The surface covered here belongs to a WGR domain-containing protein from Thiotrichaceae. It takes in two neighbouring stretches of chain: one with strands joined by a loop and rich in acidic residues, the other running from a strand through a loop into a helix.

Target: MIKIWINKKTRRHYTAHFQEDLLGDLILVQSWGSLDSGVGRIQKRLMQNKREGFLAVEAISRTRKKHKYTLINKEAKSGQ

The starting binder, an antibody Fv: VH: EVQLVESGGGLIQPGGSLRLSCVVSGFTVSDRFVSWIRQAPGKGLEWVSVISPGGTTYYADSVKGRFTISRDSSQNTLYLQMNSLRAEDTAVYYCARLPYRSSAWGQGTLVTVSS VL: DIQMTQSPSPLSASVGDRVTITCQASQDIGDDLNWYQQKPGKAPKLLIHDASSLQAGVPSRFSGSGSGTDFTFTISSLQPEDIATYYCQQGDSNPTTFGGGTKVEIK

Structure prediction before any mutation:
Amino acid sequence: MIKIWINKKTRRHYTAHFQEDLLGDLILVQSWGSLDSGVGRIQKRLMQNKREGFLAVEAISRTRKKHKYTLINKEAKSGQ
Amino acid sequence: EVQLVESGGGLIQPGGSLRLSCVVSGFTVSDRFVSWIRQAPGKGLEWVSVISPGGTTYYADSVKGRFTISRDSSQNTLYLQMNSLRAEDTAVYYCARLPYRSSAWGQGTLVTVSS
Amino acid sequence: DIQMTQSPSPLSASVGDRVTITCQASQDIGDDLNWYQQKPGKAPKLLIHDASSLQAGVPSRFSGSGSGTDFTFTISSLQPEDIATYYCQQGDSNPTTFGGGTKVEIK
Repeated sequence: MIKIWINKKTRRHYTAHFQEDLLGDLILVQSWGSLDSGVGRIQKRLMQNKREGFLAVEAISRTRKKHKYTLINKEAKSGQ
Repeated sequence: EVQLVESGGGLIQPGGSLRLSCVVSGFTVSDRFVSWIRQAPGKGLEWVSVISPGGTTYYADSVKGRFTISRDSSQNTLYLQMNSLRAEDTAVYYCARLPYRSSAWGQGTLVTVSS
Repeated sequence: DIQMTQSPSPLSASVGDRVTITCQASQDIGDDLNWYQQKPGKAPKLLIHDASSLQAGVPSRFSGSGSGTDFTFTISSLQPEDIATYYCQQGDSNPTTFGGGTKVEIK
């Protein structure tokens, strides 16, 4: 699952996706920055389980929408 | 090599208190979710408590308000403070790294709560 | 909390028998089900993760299947060293929960 948000007015992006580490732990990977400069930040957060991961992404989605980001990719796993 | 070693179990009367310790090697205790799991004699496994990498704590309803999970990262040690102990708290207590798809368990420490 | 129901409990079988243990979750957990083996006086040992994936070093006579709410653990030919209690555990939701266990004995 990967979600990508863009704020066209400010020219910034925000991305959230999951990965597994070597122990099989679920990692929420978030990144953000400017579309123009290529400079950005990455944050990785260990999730206790899949359900907590999906709840975290839902919270991010609400915050991005509140800050006028538009989801440009919709590949969130249905059946959360 | 990952090891978790529990200690601090023993015989205690109802209403008493004990503190369990779990010394961790092979990983840093604050990098993972680390749990206490217990097993009453002849019974199945029951999750008791977990602490997140960020320090947030969670408890089973049966122990809320009586047990406190904590850690000391400088000693790489997990703790379980058990207060107001009851007969039904009698169990072998394991510390375990139980993240999403992996596990590492200690060998357990026995807590017996009896009058 | 998600209730995990194992059956049978206990189970008696002969060496060489096919052993089947079932686990039912009270709600859909996808494939987030693990199987543990516990021998007396020992900590549980993870055998199978994500319903069907064998841990490294686990003999191929052990297998698992299922998704959603119904899961099966199989020993294709019971060996004397397989005498133990087996637990399912769901990893989908907090808190993680375990089945009641199935003690496998030689009859």

All structures and binding effects below come from prediction, not from experiment. Numbering is sequential along each chain. Binder residues are labelled heavy or light, and the rest belong to the target. The parent sequence is the best design so far.

## Variant 1

Heavy F33S + heavy R101N removes a ring from CDR-H1 and a charge from CDR-H3. The starting design has no reliable placement on the target, so neither old residue has known partners. When the pair is introduced, predicted binding declines. The placement stays uncertain, leaving no contacts to explain the loss.

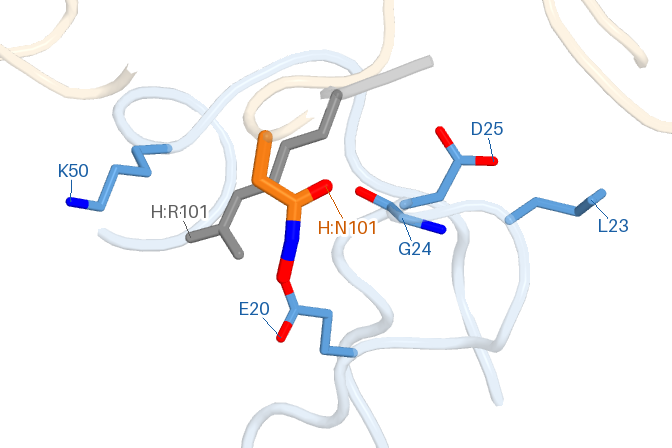
Heavy R101N near target E20, L23, G24, D25 and K50, with the old side chain gray, the new one orange and target residues blue. In every panel, a dashed line is a polar contact in that particular model; a bond that most other predictions lack is treated as absent in the text.

## Variant 2

Next is heavy R32P + heavy V50I, in CDR-H1 and CDR-H2, again with no established contacts. The pair hurts predicted binding, and the complex remains unresolved. Proline removes a charge and restricts the backbone, but its effect cannot be separated from the isoleucine's.

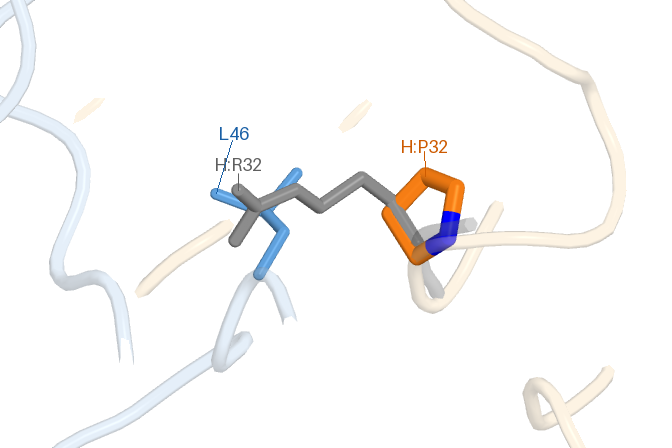
Heavy R32P near target L46, with the old binder superposed on the new pose.

## Variant 3

Heavy R101I + light S93E removes a positive charge from CDR-H3 and adds a negative one to CDR-L3, at positions with unknown partners. This binder is predicted to engage the target less tightly than the parent sequence. No dependable interface emerges to show why.

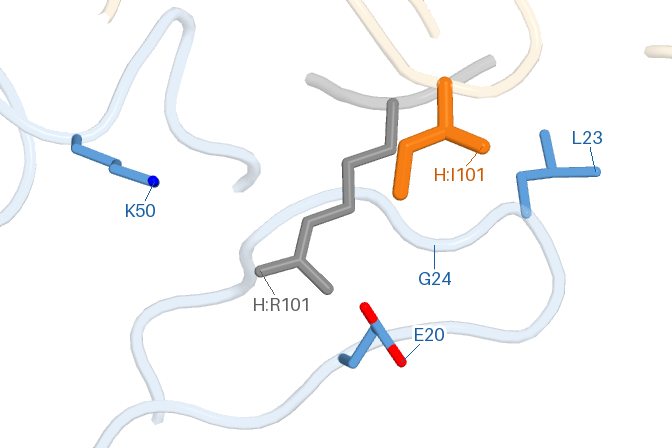
Heavy R101I near target E20, L23, G24 and K50.

## Variant 4

Heavy P53I replaces a CDR-H2 proline whose contacts are undetermined. The computed effect on binding is detrimental. The binder still has no settled position; the proline may help shape its loop.

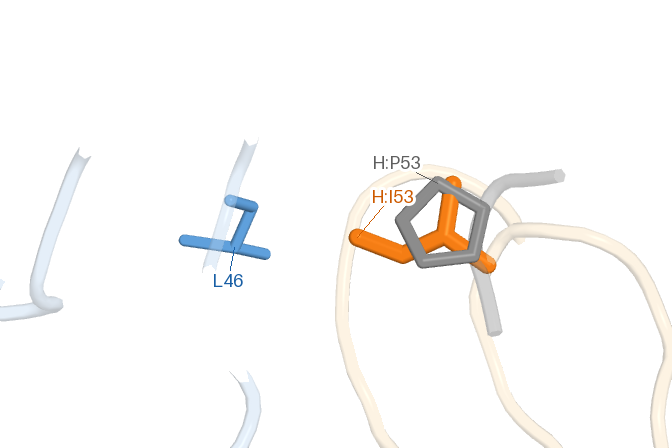
Heavy P53I near target L46.

## Variant 5

Heavy F33Y adds a hydroxyl to a ring with no assigned partner. Predicted binding moves downward. This conservative substitution acts alone, but the docking is too uncertain to reveal a cause.

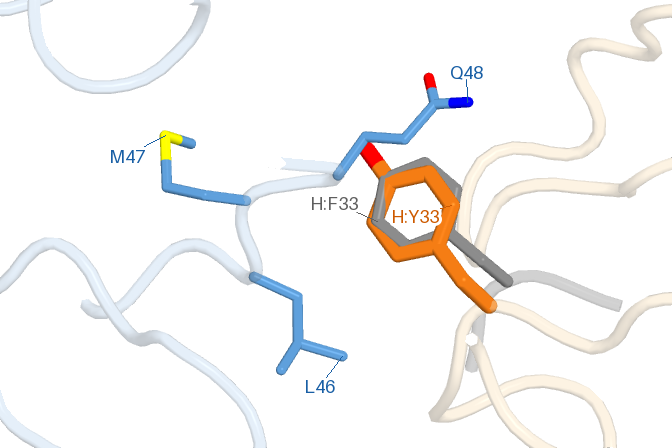
Heavy F33Y near target L46, M47 and Q48.

## Variant 6

Heavy R32P + heavy R97K replaces arginines in CDR-H1 and CDR-H3, neither with known contacts. With both in place, modelled binding falls. There is again no trustworthy interface to interpret, and the starting design remains the parent sequence.

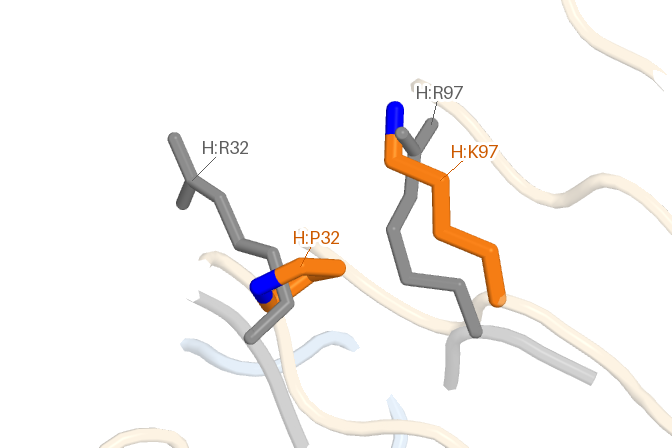
Heavy R32P + heavy R97K, with the old binder superposed on the new pose and no target residue near enough to draw.

## Variant 7

Consider heavy S52G + light D32S + light G91N, in CDR-H2, CDR-L1 and CDR-L3, where the old residues have no defined partners. The set helps predicted binding and becomes the parent sequence.

The binder now adopts a credible pose. Light S32 grazes K50, light N91 lightly meets Q48, N49 and K50, and heavy G52 makes no consistent contact. Such faint contacts hardly explain the gain. The substitutions may instead let neighbouring residues settle against the target, though none can be credited individually.

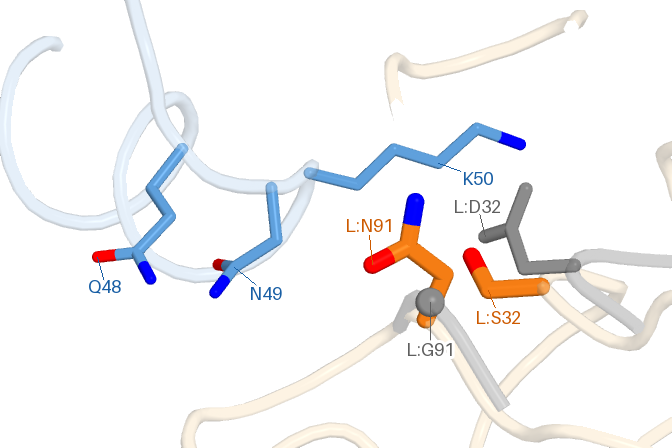
Light D32S + light G91N near target Q48, N49 and K50.

## Variant 8

Heavy R32Y + heavy F33H + light D92Y alters residues in both chains. Heavy R32 forms salt bridges with D21 and D25 and rests against L23. Heavy F33 lies on L46 and Q48, and light D92 pairs with R51.

The resulting binder is expected to hold the target less tightly than the parent sequence, and its placement becomes uncertain. Tyrosine cannot replace either charge, and histidine is more polar than phenylalanine, so any of these could contribute.

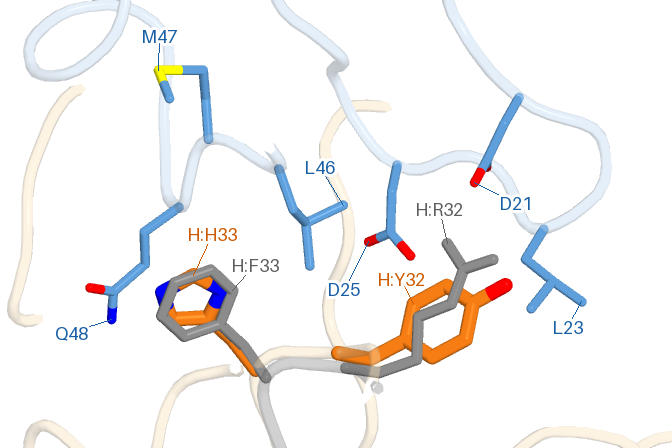
Heavy R32Y + heavy F33H near target D21, L23, D25, L46, M47 and Q48, with the variant superposed on the earlier design's pose.

## Variant 9

In heavy R32I + light D31Y + light S32D, the arginine at stake bridges D21 and D25, light D31 forms a salt bridge with K50, and light S32 just reaches that lysine.

The predicted effect is strongly detrimental, and no reliable pose survives. Losing charge pairs on both stretches of the target is a plausible cause. The restored aspartate at light 32 does not rescue the complex, although it sits near K50.

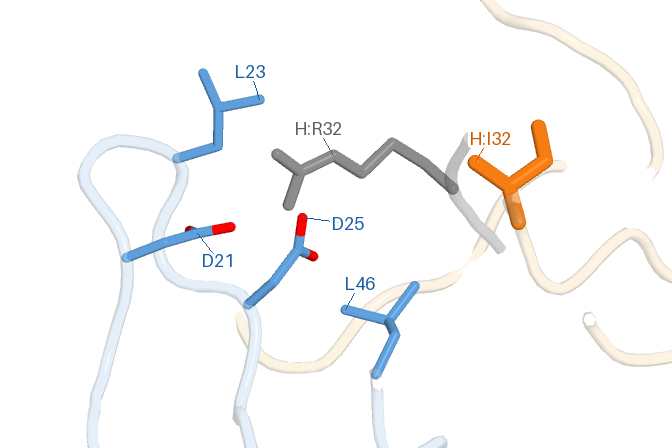
Heavy R32I near target D21, L23, D25 and L46.

## Variant 10

Heavy P99N + heavy Y100L changes the middle of CDR-H3. The proline lies against G24 and D25. The tyrosine contacts L26 and K50, hydrogen bonds to K50, and shares a backbone-to-backbone hydrogen bond with G24.

Predicted binding moves sharply upward, and both substitutions are carried forward. Heavy N99 packs against L23 and D25 and hydrogen bonds to D25. Heavy L100 contacts D25 and N49, with its backbone hydrogen bonding to D25. Heavy R97 now leans on L23, giving up its salt bridge with D25 and its hydrogen bond to the L23 backbone, while heavy R101 approaches the like charge of K50.

Removing the proline and the bulky ring probably lets the loop fit around D25 well enough to outweigh those costs.

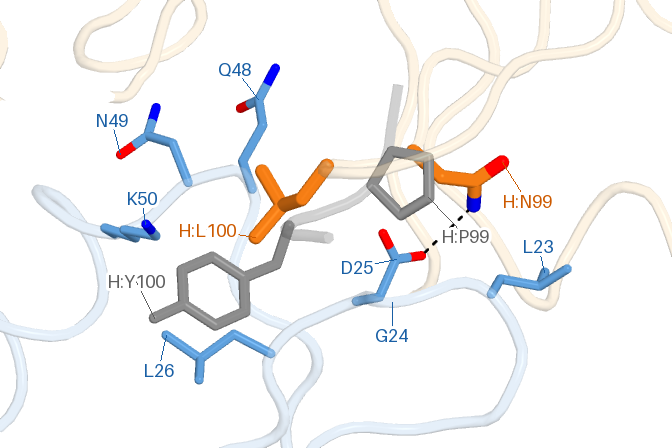
Heavy P99N + heavy Y100L near target L23, G24, D25, L26, Q48, N49 and K50.

## Variant 11

Light P95K replaces a CDR-L3 proline that has no persistent contact with the target. When it enters the parent sequence, predicted binding improves, and it is kept.

The lysine makes no lasting contact either, but its neighbours shift. Light D92 now packs against R51. Light S93 trades a hydrogen bond to R51 for a backbone hydrogen bond to N49, and light N94 now uses its backbone to bond with Q48. The gain therefore seems indirect: without proline's constraint, the loop may align better with the target.

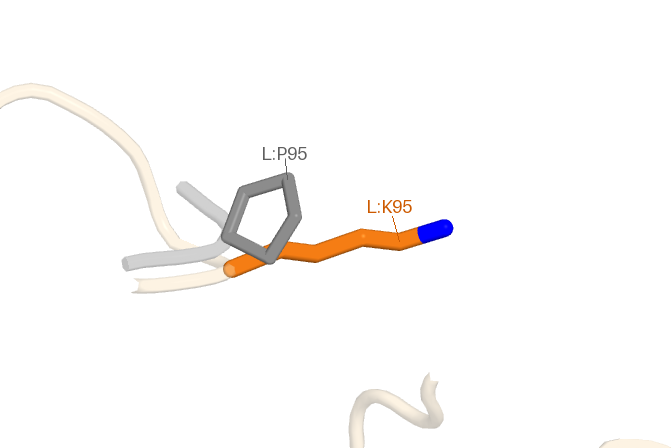
Light P95K, with no target residue near enough to draw.

## Variant 12

Now take heavy F33I + heavy L100E + light N94L. Heavy F33 covers L46 and Q48. Heavy L100 lies against N49 and K50 while its backbone bonds to D25. Light N94 contacts Q48 and E52 and hydrogen bonds to N49 and, through its backbone, Q48.

The combination badly hurts predicted binding, and the pose is no longer dependable. Glutamate may be repelled by D25 despite the nearby K50, leucine cannot form asparagine's side-chain hydrogen bond, and isoleucine lacks the flat ring. Their shares are unknown.

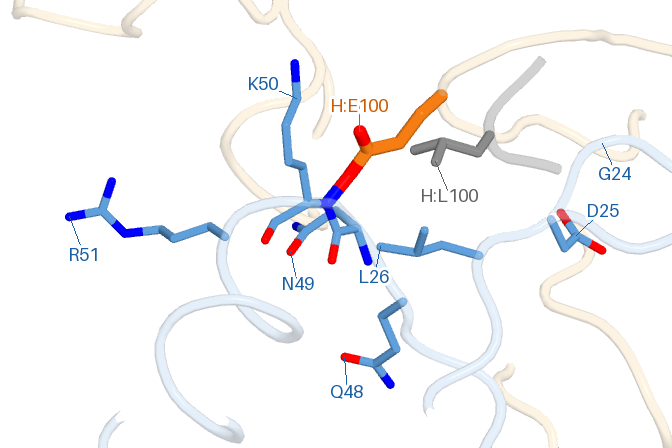
Heavy L100E near target G24, D25, L26, Q48, N49, K50 and R51.

## Variant 13

Heavy N99G + light G30S removes a side chain that contacts L23 and hydrogen bonds to D25, and adds one at a CDR-L1 position with no stable contact. This binder is predicted to engage the target about as tightly as the parent sequence, which is retained.

Heavy G99 only brushes D25, heavy L100 picks up packing against it, and light S30 stays uninvolved. The asparagine's hydrogen bond appears dispensable here, so the gain in variant 10 may owe more to loop shape than to that bond.

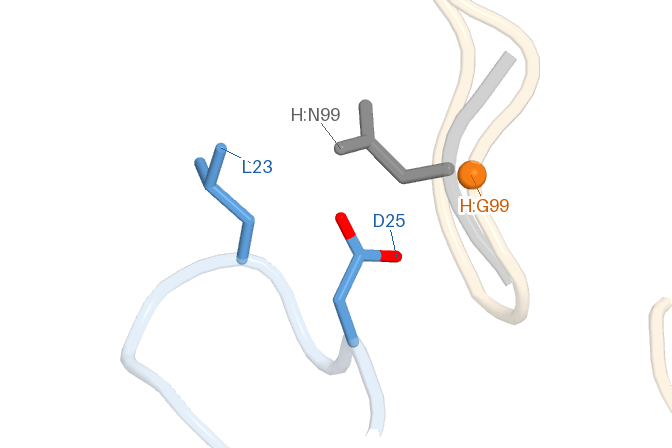
Heavy N99G near target L23 and D25.

## Variant 14

Heavy L100Q + light N94S changes two neighbours of N49: the leucine packs against it and K50, and the asparagine hydrogen bonds to it. The effect on modelled binding is unfavorable.

Heavy Q100 keeps K50 but loses N49 and the backbone bond to D25. Light S94 bonds to Q48 through both backbone and side chain, yet no longer reaches N49 or E52. Heavy R97 and N99 exchange packing on L23 for hydrogen bonds to its backbone. These new polar contacts apparently fail to repay the looser fit.

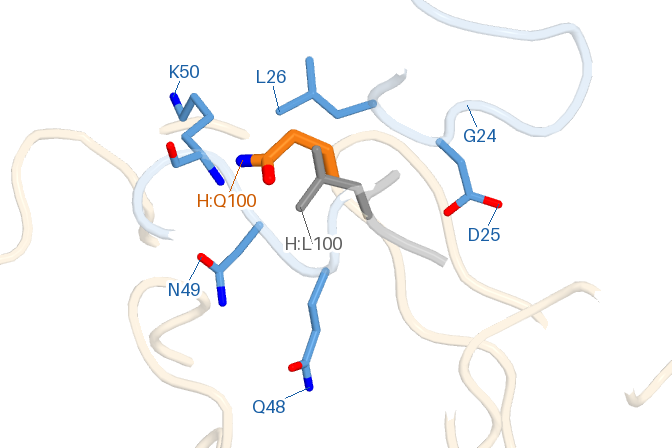
Heavy L100Q near target G24, D25, L26, Q48, N49 and K50.

## Variant 15

Heavy F33Y + heavy L100Y puts tyrosine in place of the ring on L46 and Q48 and the leucine on N49 and K50. The predicted direction for binding is downward.

Heavy Y33 keeps the same partners. Heavy Y100 contacts D25, L26 and K50, but lacks the N49 contact and the backbone bond to D25. Heavy R97 and N99 stop packing on L23, and heavy R101 on E20. The larger ring may displace CDR-H3, consistent with variant 10, though heavy F33Y was also unfavorable alone in the starting design.

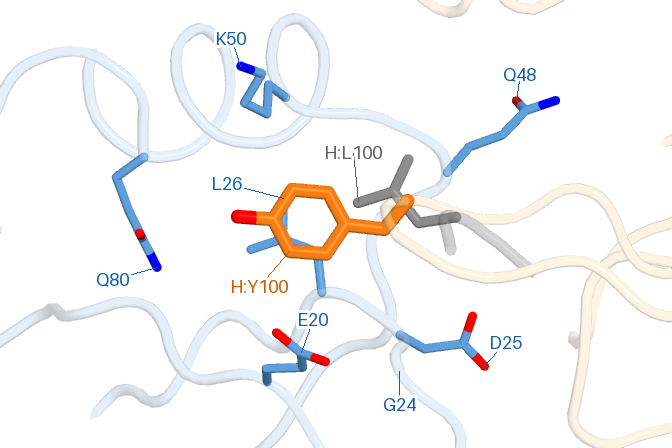
Heavy L100Y near target E20, G24, D25, L26, Q48, K50 and Q80.

## Variant 16

Heavy D31Y + heavy N99L + light D50N replaces, respectively, a marginal contact with L46, a hydrogen bond partner of D25, and a CDR-L2 salt bridge with K50. Once these are introduced, predicted binding drops steeply.

Heavy Y31 still only skims L46. Heavy L99 packs against L23 and D25 without the hydrogen bond, and light N50 scarcely meets K50. Heavy R97 and S102 lose their interactions with L23. Since variant 13 tolerates losing the bond to D25, the broken salt bridge or leucine's disturbance of the loop is a likelier cause.

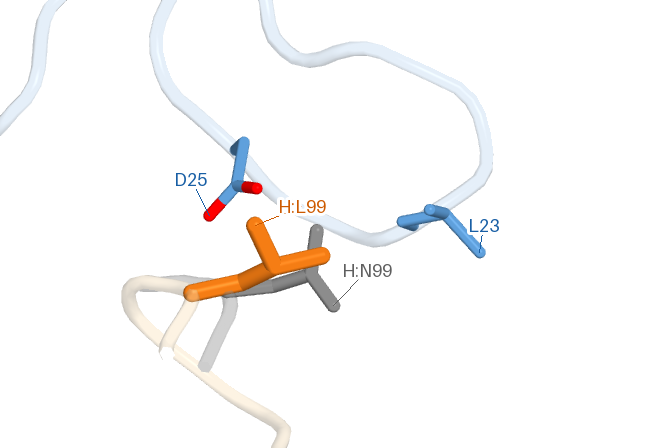
Heavy N99L near target L23 and D25.

## Variant 17

Here the substitutions are heavy F33L + heavy R101V + heavy S102F. Heavy F33 rests on L46 and Q48. Heavy R101 packs against E20 and G24 and forms a salt bridge with E20, though it lies near K50. Heavy S102 hydrogen bonds to the L23 backbone.

Together they do major harm to predicted binding, and the binder's position becomes unreliable. Relieving repulsion from K50 apparently cannot offset the lost polar partners, the smaller side chain at heavy 33, or possible crowding by the new ring.

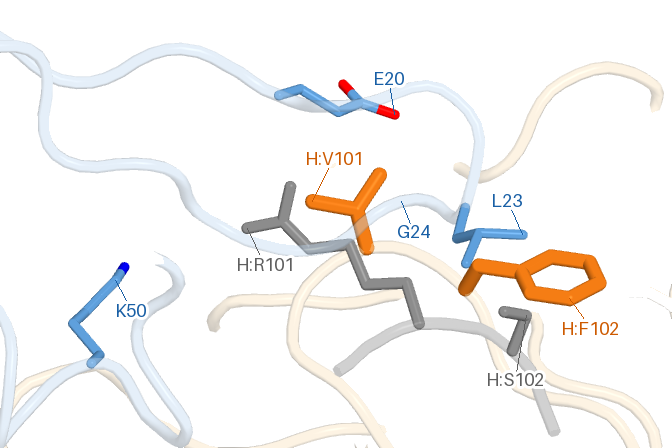
Heavy R101V + heavy S102F near target E20, L23, G24 and K50.

## The resulting design

Variant 11 is the overall best, with a confidently modelled interface and far better predicted binding than the start. It carries heavy S52G + P99N + Y100L and light D32S + G91N + P95K.

Final sequence: VH: EVQLVESGGGLIQPGGSLRLSCVVSGFTVSDRFVSWIRQAPGKGLEWVSVIGPGGTTYYADSVKGRFTISRDSSQNTLYLQMNSLRAEDTAVYYCARLNLRSSAWGQGTLVTVSS VL: DIQMTQSPSPLSASVGDRVTITCQASQDIGDSLNWYQQKPGKAPKLLIHDASSLQAGVPSRFSGSGSGTDFTFTISSLQPEDIATYYCQQNDSNKTTFGGGTKVEIK

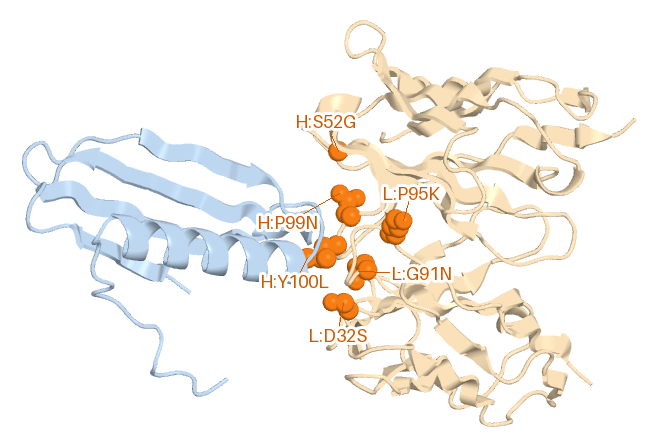
The whole final complex, with the target pale blue, the binder pale orange and side chains that differ from the start as orange spheres.

## What the target wants

The predictions favor a binder with complementary charges on each side of the site. Arginines at heavy 32 and 101 meet the target's acidic D21, D25 and E20, while aspartates at light 31, 50 and 92 meet its basic K50 and R51. Heavy F33 and P53 provide nonpolar cover for L46, and heavy R32, R97 and N99 pack around L23.

They also favor loops that can present their backbones: heavy L100 to D25, and light S93 and N94 to N49 and Q48. Leucine is the best-supported choice at heavy 100, with asparagine or glycine at heavy 99. Small polar side chains suit heavy 102 and light 94, and lysine does better than proline at light 95.

The models argue against neutralizing the paired charges, replacing heavy F33, or putting an aromatic, acidic or amide side chain at heavy 100. Most of these cautions come from combined substitutions, so they are firmer for the combinations than for any single position.